# Reading a Nanobody Interface on Acylphosphatase, One Mutation at a Time

Our target is an acylphosphatase from Gammaproteobacteria, a small enzyme that hydrolyses acyl phosphates. The site we want to cover poses a mixed chemical problem. A helix presents arginines R22, R23 and R27 around a greasy L26. Beside it, a loop carries S29, L30 and V31, and another carries T83, S84 and D85. A binder must therefore satisfy positive charge, bury hydrophobic surface and answer exposed backbone, all in one footprint.

The binder is a nanobody. It meets this surface with its three CDR loops and a little framework. Every structure here is a computed model, and whether a mutation raises, lowers or preserves binding is also judged computationally; nothing has been measured in the laboratory.

Residues are numbered sequentially along each chain as shown.

Target sequence: MRALRFAVFGRVQGVGFRAFTRRVALRHSLVGWARNCSDGSVDILLVGDRETIEKARADILRGPALSRVERSAALPTPTALPTSDFEVG

Starting nanobody, our first working design: QVQLVESGGGLVQPGGSLRLSCVASGFTLTFLLDNWFRQAPGKEREFVAGVFRTGSRTYYADSVKGRFTVSRDDAKNTVYLQMNSLKPEDTGVYYCKRLSEDIEEPLWGQGTQVTVSS

Predicted complex (target, then binder):
């Protein structure tokens, strides 16, 4: 079990990005969250197998049609990890 | 409207077995992650087991590993929990929680009582 947390920047709020991230994560057998931040970024946590995390991140960074992902940055992972949900916040 | 209905609970002696079912009724939804939770009197609801649609990947709380098996039958839109070697500490109300591709909010059942007592 591994975790990866990162922020995504660009045109990523108000374009269906969090719902897209949820679908990608769950389809890759991952739990976690996708949360809008006040600076316009999306804070994403993926929890599951390392191999599936990397595949999901690649798909997430492509983004849905109305989005434009310009960059991403690693964030510290929390010590308490979700086990059963993918929160959209 | 979609409702989740658990069944299969009951009273059983220690060492016994029960099989819980959770059936979704109403609109046909695609469920990507199916979970079981339980709640003992005076305690918080705790995770028991989960199964993803993709790859049928399962995962379990440490307290039930090797004794419980979660599975799904997509044709019947049902998730199961096979509980073997039951202990008094397994007593509680068992709930299914299912995450759909189609609806962002998790769906919860009403719960089914499991009592393990001599």
């Amino acid at each position: 079990m591994r975790a990866l947390r990162f922020a995504v920047f660009g045109r990523v709020q108000g374009v269906g990005f969090r719902a897209f991230t949820r679908r990608v994560a769950l389809r890759h057998s991952l739990v976690g969250w996708a949360r809008n931040c006040s600076d316009g970024s999306v804070d994403i946590l993926l929890v599951g197998d390392r191999e599936t995390i990397e595949k999901a991140r690649a798909d997430i960074l492509r983004g849905p049609a109305l989005s434009r992902v310009e960059r991403s940055a690693a964030l510290p992972t929390p010590t308490a990890l979700p086990t059963s949900d993918f929160e959209v916040g | 409207q979609v409702q989740l209905v658990e069944s299969g609970g009951g009273l059983v002696q220690p060492g016994g077995s029960l099989r819980l079912s959770c059936v979704a009724s109403g609109f046909t939804l695609t469920f990507l992650l199916d979970n079981w939770f339980r709640q003992a009197p005076g305690k918080e609801r705790e995770f028991v087991a989960g199964v993803f649609r993709t790859g049928s990947r399962t995962y379990y709380a440490d307290s039930v590993k090797g004794r419980f098996t979660v599975s799904r039958d997509d044709a019947k839109n049902t998730v199961y929990l096979q509980m073997n070697s039951l202990k008094p500490e397994d007593t509680g109300v068992y709930y299914c929680k299912r995450l759909s591709e189609d609806i962002e909010e998790p769906l919860w059942g009403q719960g089914t009582q499991v009592t393990v007592s001599s």

## Step 1: L32F

We begin in CDR1. The binder's L32 sits against the target's L26 and R27. The mutation swaps a branched aliphatic side chain for a flat aromatic ring.

By the score, F32 is far inferior, so L32 stays. The model no longer places the complex with confidence, leaving no new contacts to interpret. Phenylalanine is also greasy, so its larger, rigid ring is the likelier problem.

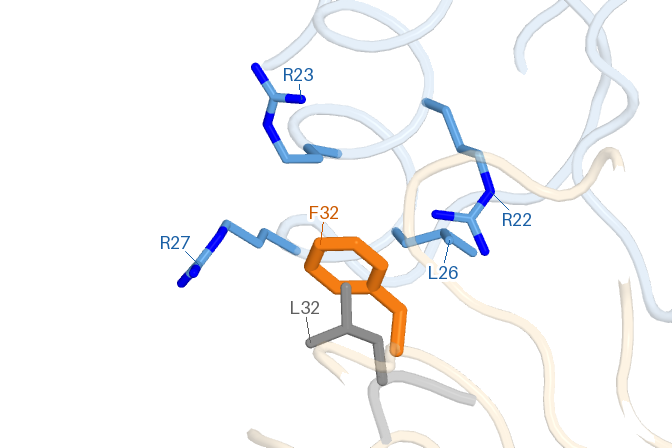
L32F, with the old leucine in gray, the new phenylalanine in orange and the target's R22, R23, L26 and R27 in blue, laid onto the earlier design's pose. Dashes in these pictures mark polar contacts in a single prediction; a bond that most other predictions lack is treated as absent in the text.

## Step 2: F52Y

In CDR2, the binder's F52 covers S29, L30 and V31 of the target. Tyrosine keeps the ring and adds a hydroxyl.

Y52 underperforms in silico by a wide margin, and F52 is retained. Again the predicted pose loses its confidence. The added polar group may be poorly suited to a spot where the ring lies against L30 and V31.

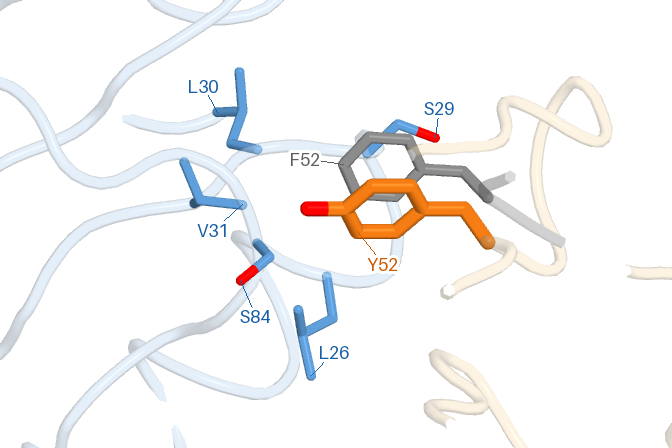
Close-up of F52Y with the target's L26, S29, L30, V31 and S84.

## Step 3: L33W

Back to CDR1, next door to L32. The binder's L33 packs against the target's L26 and S84. Tryptophan brings the bulkiest side chain of all.

The working design is far superior to this variant and remains in place. No dependable arrangement emerges for W33. Sheer size is a reasonable suspect, since the indole needs much more room than leucine.

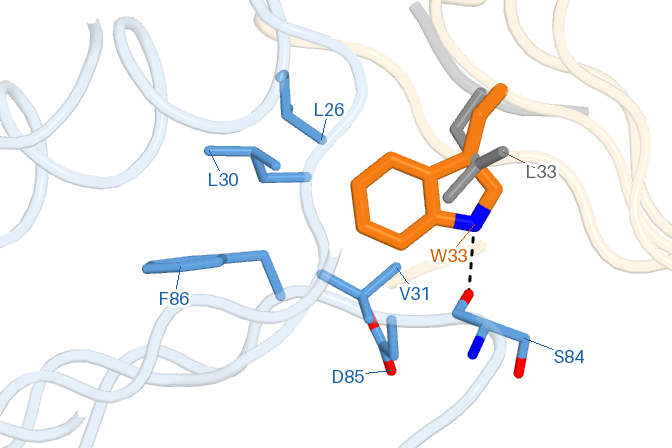
Close-up of L33W with the target's L26, L30, V31, S84, D85 and F86.

## Step 4: F52M

Here is F52 again, still resting on the target's S29, L30 and V31. This time the ring goes altogether, replaced by methionine's flexible, unbranched chain.

M52 ranks far below the working design, which carries on with F52. The interface cannot be modelled confidently. Methionine is hydrophobic, so greasiness alone seems insufficient; a plain aromatic ring may matter here.

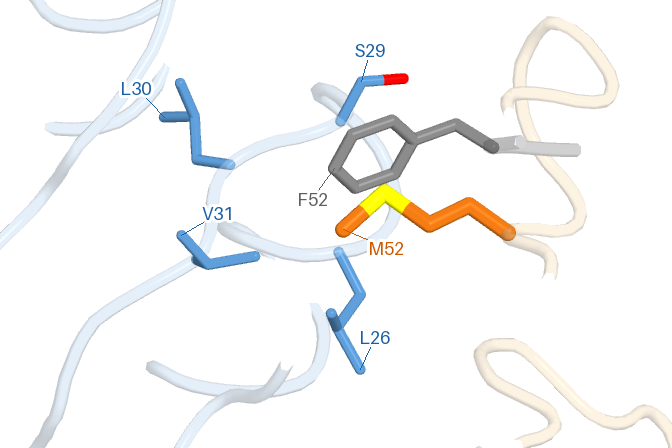
Close-up of F52M with the target's L26, S29, L30 and V31.

## Step 5: L99P

Now CDR3. The binder's L99 packs on the target's L26 and D85. Proline is smaller, and its ring restricts the backbone.

In silico, P99 is greatly inferior, and the mutation is dropped. The model gives no trustworthy pose. Proline may impose a loop shape that does not fit, besides offering less hydrophobic surface than leucine.

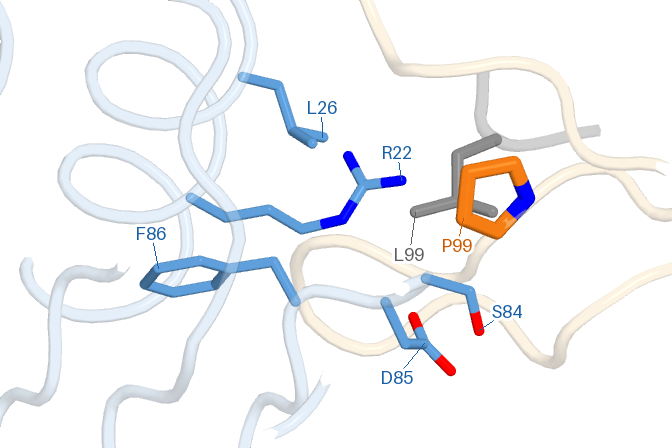
L99P with the target's R22, L26, S84, D85 and F86, laid onto the earlier design's pose.

## Step 6: T54P

The binder's T54, in CDR2, does three things: its side chain hydrogen-bonds to the backbone of R27, it packs on R27, and its own backbone hydrogen-bonds to S29. What happens with proline there?

The variant underperforms, so T54 stays. P54 keeps the packing and the backbone bond to S29, and the binder's R57 gains a hydrogen bond to the backbone of S29. What disappears is the side-chain bond to R27, as expected when a hydroxyl is removed; that loss probably outweighs the gain.

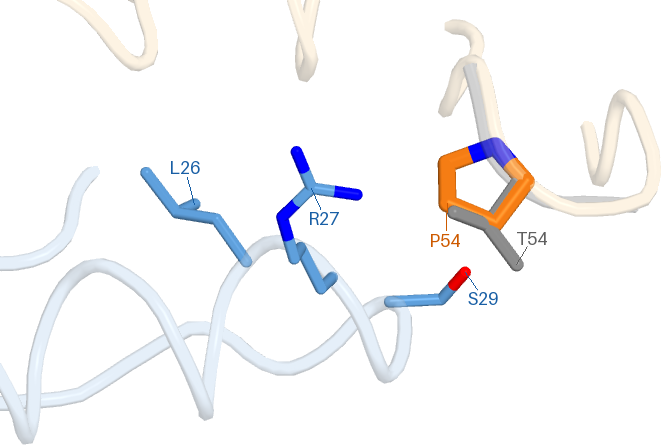
Close-up of T54P with the target's L26, R27 and S29.

## Step 7: S100Y

S100 of CDR3 contacts the target's R22 through a backbone hydrogen bond, not through its side chain. In principle, then, the side chain might be free to change. Tyrosine tests that with a large aromatic group.

It scores far worse than the working design, and S100 is kept. The pose is not reliably predicted. A bulky side chain may be hard to accommodate where the backbone itself comes close to the target.

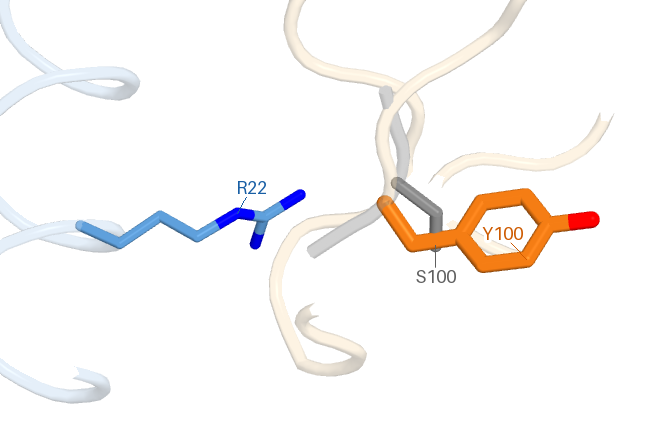
Close-up of S100Y with the target's R22.

## Step 8: E101D

The binder's E101, also in CDR3, forms a salt bridge with R27. Aspartate keeps the negative charge on a side chain one carbon shorter.

By the score, D101 is inferior, and the working design is unchanged. The salt bridge to R27 survives in the model, while a separate one, from the binder's R57 to the target's D49, is lost. The shorter reach may make for a less favorable bridge, though the contacts do not settle it.

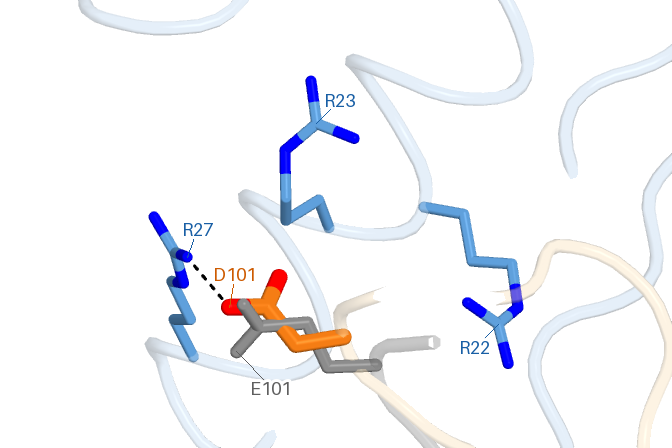
Close-up of E101D with the target's R22, R23 and R27.

## Step 9: N35H

The binder's N35 is another CDR1 residue, and its side chain hydrogen-bonds to the backbone of S84. Histidine can also hydrogen-bond, but is larger.

The mutation underperforms in silico, leaving N35 in place. Curiously, H35 keeps the hydrogen bond and adds packing on S84. The listed contacts therefore do not explain the drop; the cost of fitting a larger ring is one possibility.

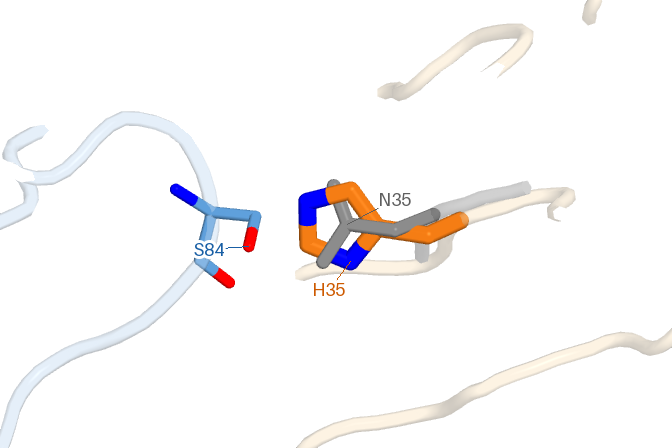
Close-up of N35H with the target's S84.

## Step 10: L99M

We return to L99, which touches the target's L26 and D85. Methionine is a gentler replacement than proline: similar in greasiness to leucine, but unbranched and more flexible.

M99 is inferior to the working design and goes no further. It holds on to D85 but loses L26. Elsewhere, the binder's T54 no longer packs on R27, and Y59 loses its hydrogen bond to the backbone of T83. Leucine's compact, branched shape may simply suit L26 better.

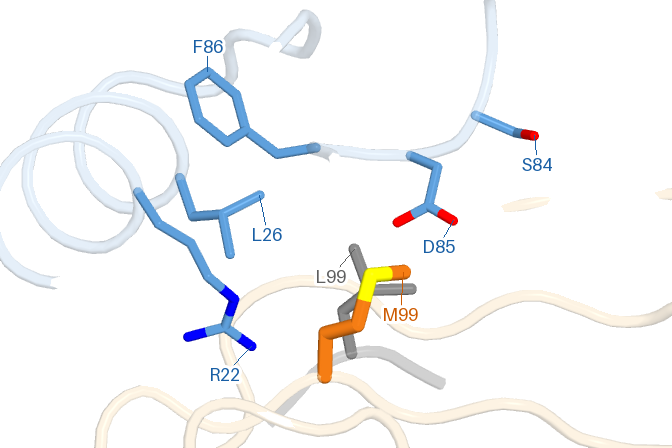
Close-up of L99M with the target's R22, L26, S84, D85 and F86.

## Step 11: E101A

E101 and its salt bridge with R27 come up once more. Alanine removes the charge and most of the side chain.

The working design outperforms this variant and keeps its glutamate. A101 merely grazes R23 and R27, and T54's packing on R27 is lost too. Beside positively charged arginines, giving up a negative charge is a plausible cost.

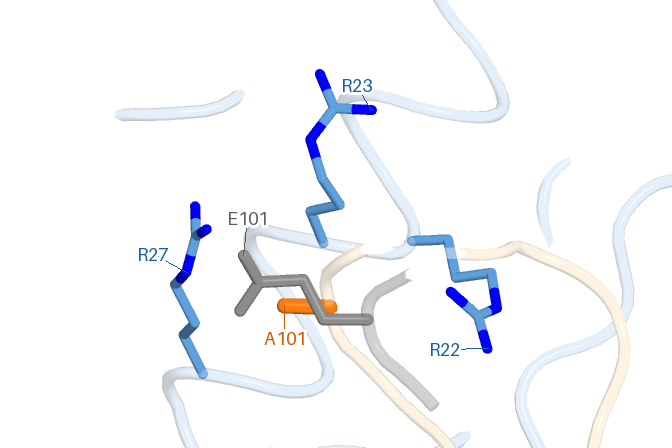
Close-up of E101A with the target's R22, R23 and R27.

## Step 12: Y59I

In CDR2, the binder's Y59 packs on T83 and hydrogen-bonds to its backbone. Isoleucine cannot make that side-chain bond, and it has no ring.

I59 outperforms the working design in silico, so it is carried forward. On paper it contributes less, with only a light touch on T83, and the R57 to D49 salt bridge is gone as well. The contacts do not explain the improvement. Perhaps a compact hydrophobic group is simply easier to accommodate here than a large, partly polar one.

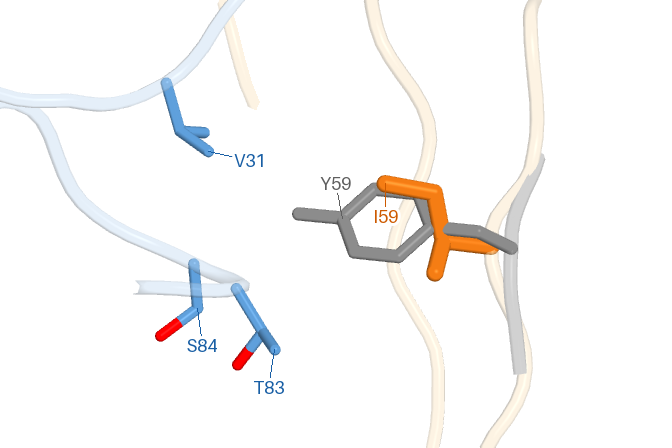
Close-up of Y59I with the target's V31, T83 and S84.

## Step 13: L33Y

With I59 in place, we revisit L33, which packs on the target's L26 and S84. Tyrosine is larger than leucine, smaller than tryptophan, and carries a hydroxyl.

The mutation is superior by the score, and Y33 joins I59 in the working design. Y33 keeps both packing contacts and adds a hydrogen bond to the backbone of S84. Around it, N35 loses its own bond to that backbone, L32 moves its packing from R27 to R23, and F52 trades V31 for L26. A ring that can also hydrogen-bond seems to suit this mixed surface.

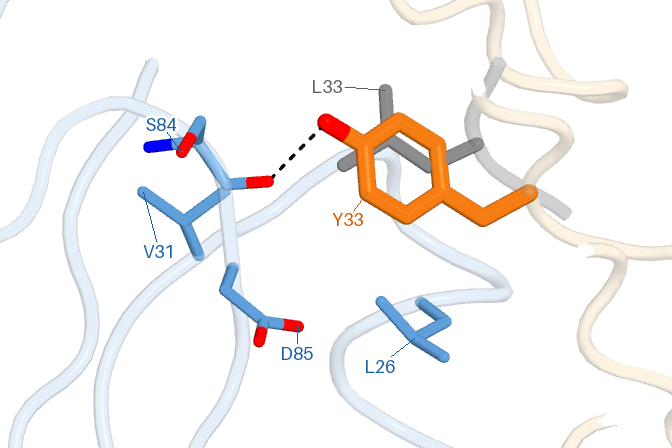
Close-up of L33Y with the target's L26, V31, S84 and D85.

## Step 14: R57D

In the current model, the binder's R57, in CDR2, packs on S29 and hydrogen-bonds to its backbone. Aspartate shortens the side chain and reverses its charge.

D57 outperforms R57 and is carried forward with Y33 and I59. It still packs on S29 and now hydrogen-bonds to that residue. The whole pose shifts: Y33 reaches V31 and the backbone of T83, giving up its bond to S84's backbone, while L32 returns to R27 and F52 leaves L26. A negative charge may be favorable overall against an arginine-rich target, but the shift blurs any single explanation.

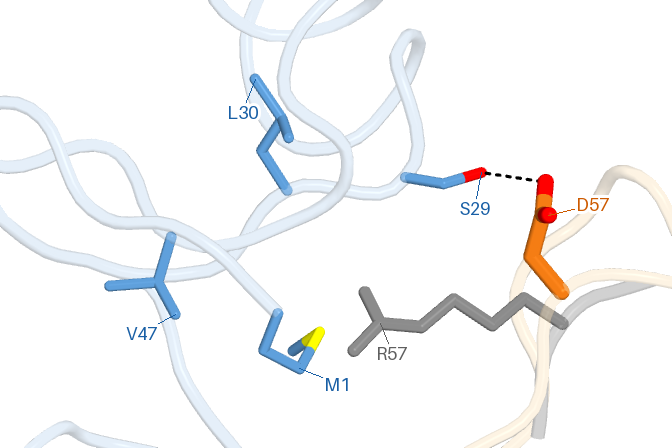
Close-up of R57D with the target's M1, S29, L30 and V47.

## Step 15: P106M

Late in CDR3, the binder's P106 only skims the target's D85. Methionine offers a longer, more flexible side chain.

M106 is far inferior by the score, and P106 remains. Confidence in the modelled complex collapses. With so little contact to lose, the likelier explanation is proline's rigidity, which may help hold the loop in shape.

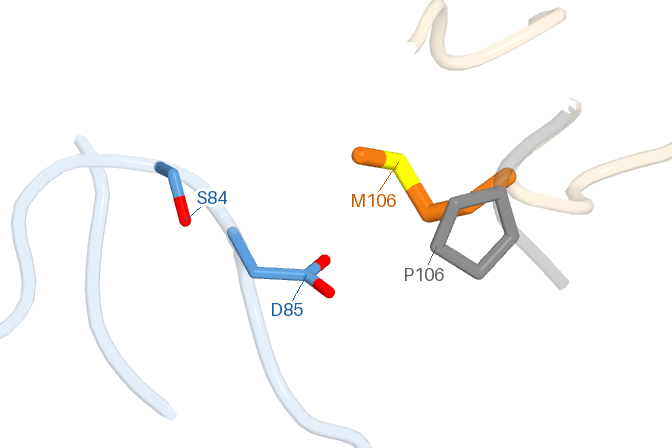
P106M with the target's S84 and D85, laid onto the earlier design's pose.

## Step 16: E101V

In the shifted pose, the binder's E101 packs on R23 as well as bridging to R27. Valine offers a hydrophobic side chain with no charge.

It underperforms heavily, so E101 stays. V101 retains the packing on R23 but cannot form the salt bridge. The missing charge is the natural suspect.

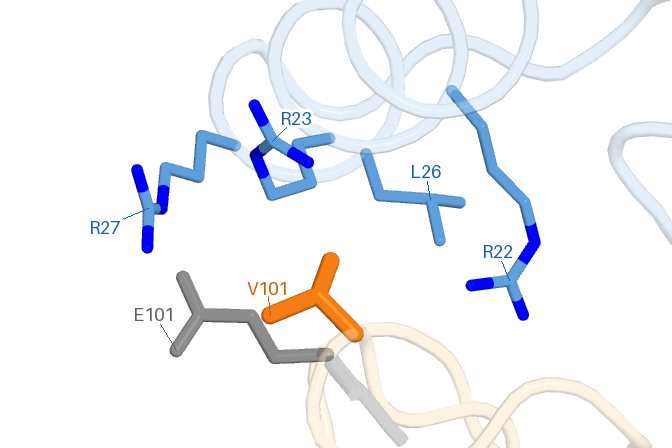
Close-up of E101V with the target's R22, R23, L26 and R27.

## Step 17: L32F, revisited

The surroundings have changed since we first tried this mutation, so the question is fair again. L32 still packs on the target's L26 and R27.

F32 is once more far inferior to the working design, which keeps leucine. No confident placement results. The neighboring changes have not made the larger ring acceptable.

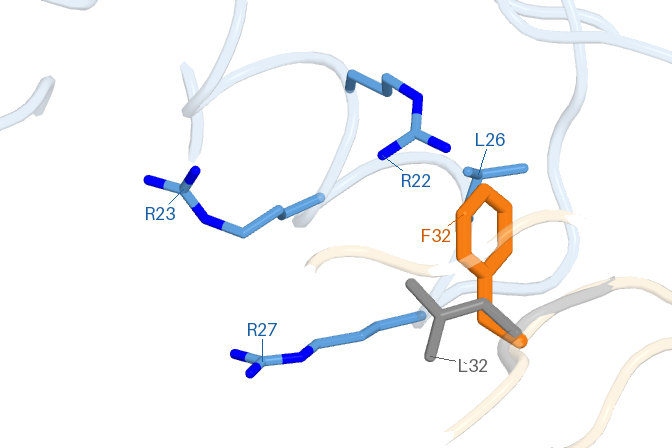
L32F in the later working design, with the target's R22, R23, L26 and R27, laid onto the earlier design's pose.

## Step 18: P106Y

P106 still only brushes D85. Tyrosine would put a large aromatic side chain in its place.

The working design is far superior, and P106 is retained. The pose again cannot be trusted. As with methionine, losing proline's rigidity could be the cause, though tyrosine's bulk may contribute.

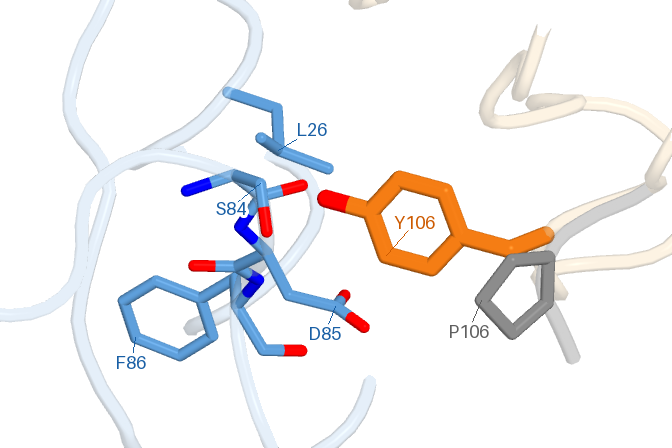
P106Y with the target's L26, S84, D85 and F86, laid onto the earlier design's pose.

## What this target wants from a binder

The best design overall is the one carrying L33Y, R57D and Y59I. It is predicted to be far superior to the starting nanobody, with a confidently modelled interface.

Final sequence: QVQLVESGGGLVQPGGSLRLSCVASGFTLTFLYDNWFRQAPGKEREFVAGVFRTGSDTIYADSVKGRFTVSRDDAKNTVYLQMNSLKPEDTGVYYCKRLSEDIEEPLWGQGTQVTVSS

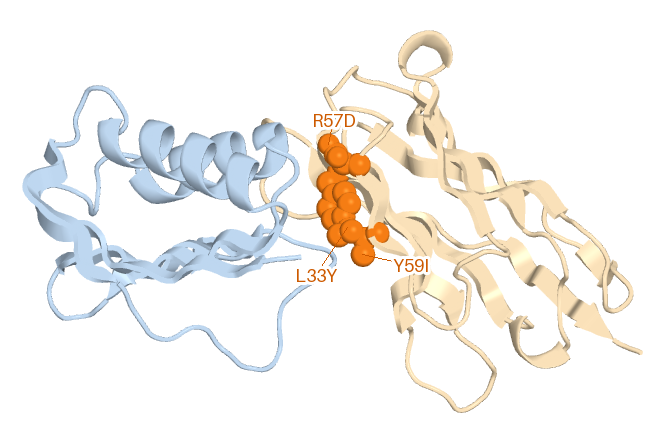
The whole final complex, with the target in pale blue, the binder in pale orange and the side chains that differ from the start as orange spheres.

The predictions favor shape-matched hydrophobic groups around the target's L26, L30 and V31. They support keeping leucine at 32 and 99, and a plain phenylalanine at 52; every replacement tried at these positions scored worse. At 33, tyrosine is favored over leucine, while tryptophan fared far worse than leucine in the earlier background.

Facing the arginines, position 101 wants a negative charge, and glutamate's length is preferred to aspartate's. Near S29, T54 is worth keeping, probably for its side-chain hydrogen bond to R27's backbone. D57 is favored over arginine, though the pose shift leaves the reason open. I59 is favored over tyrosine; in the final model it packs on the target's M1.

N35 is predicted to serve better than histidine. The scores also advise against a tyrosine at 100, where the backbone makes the contact, and favor keeping proline at 106 even though it hardly touches the target. The broader lesson is that counting contacts is not enough: Y59I lost some and improved, while N35H gained one and declined.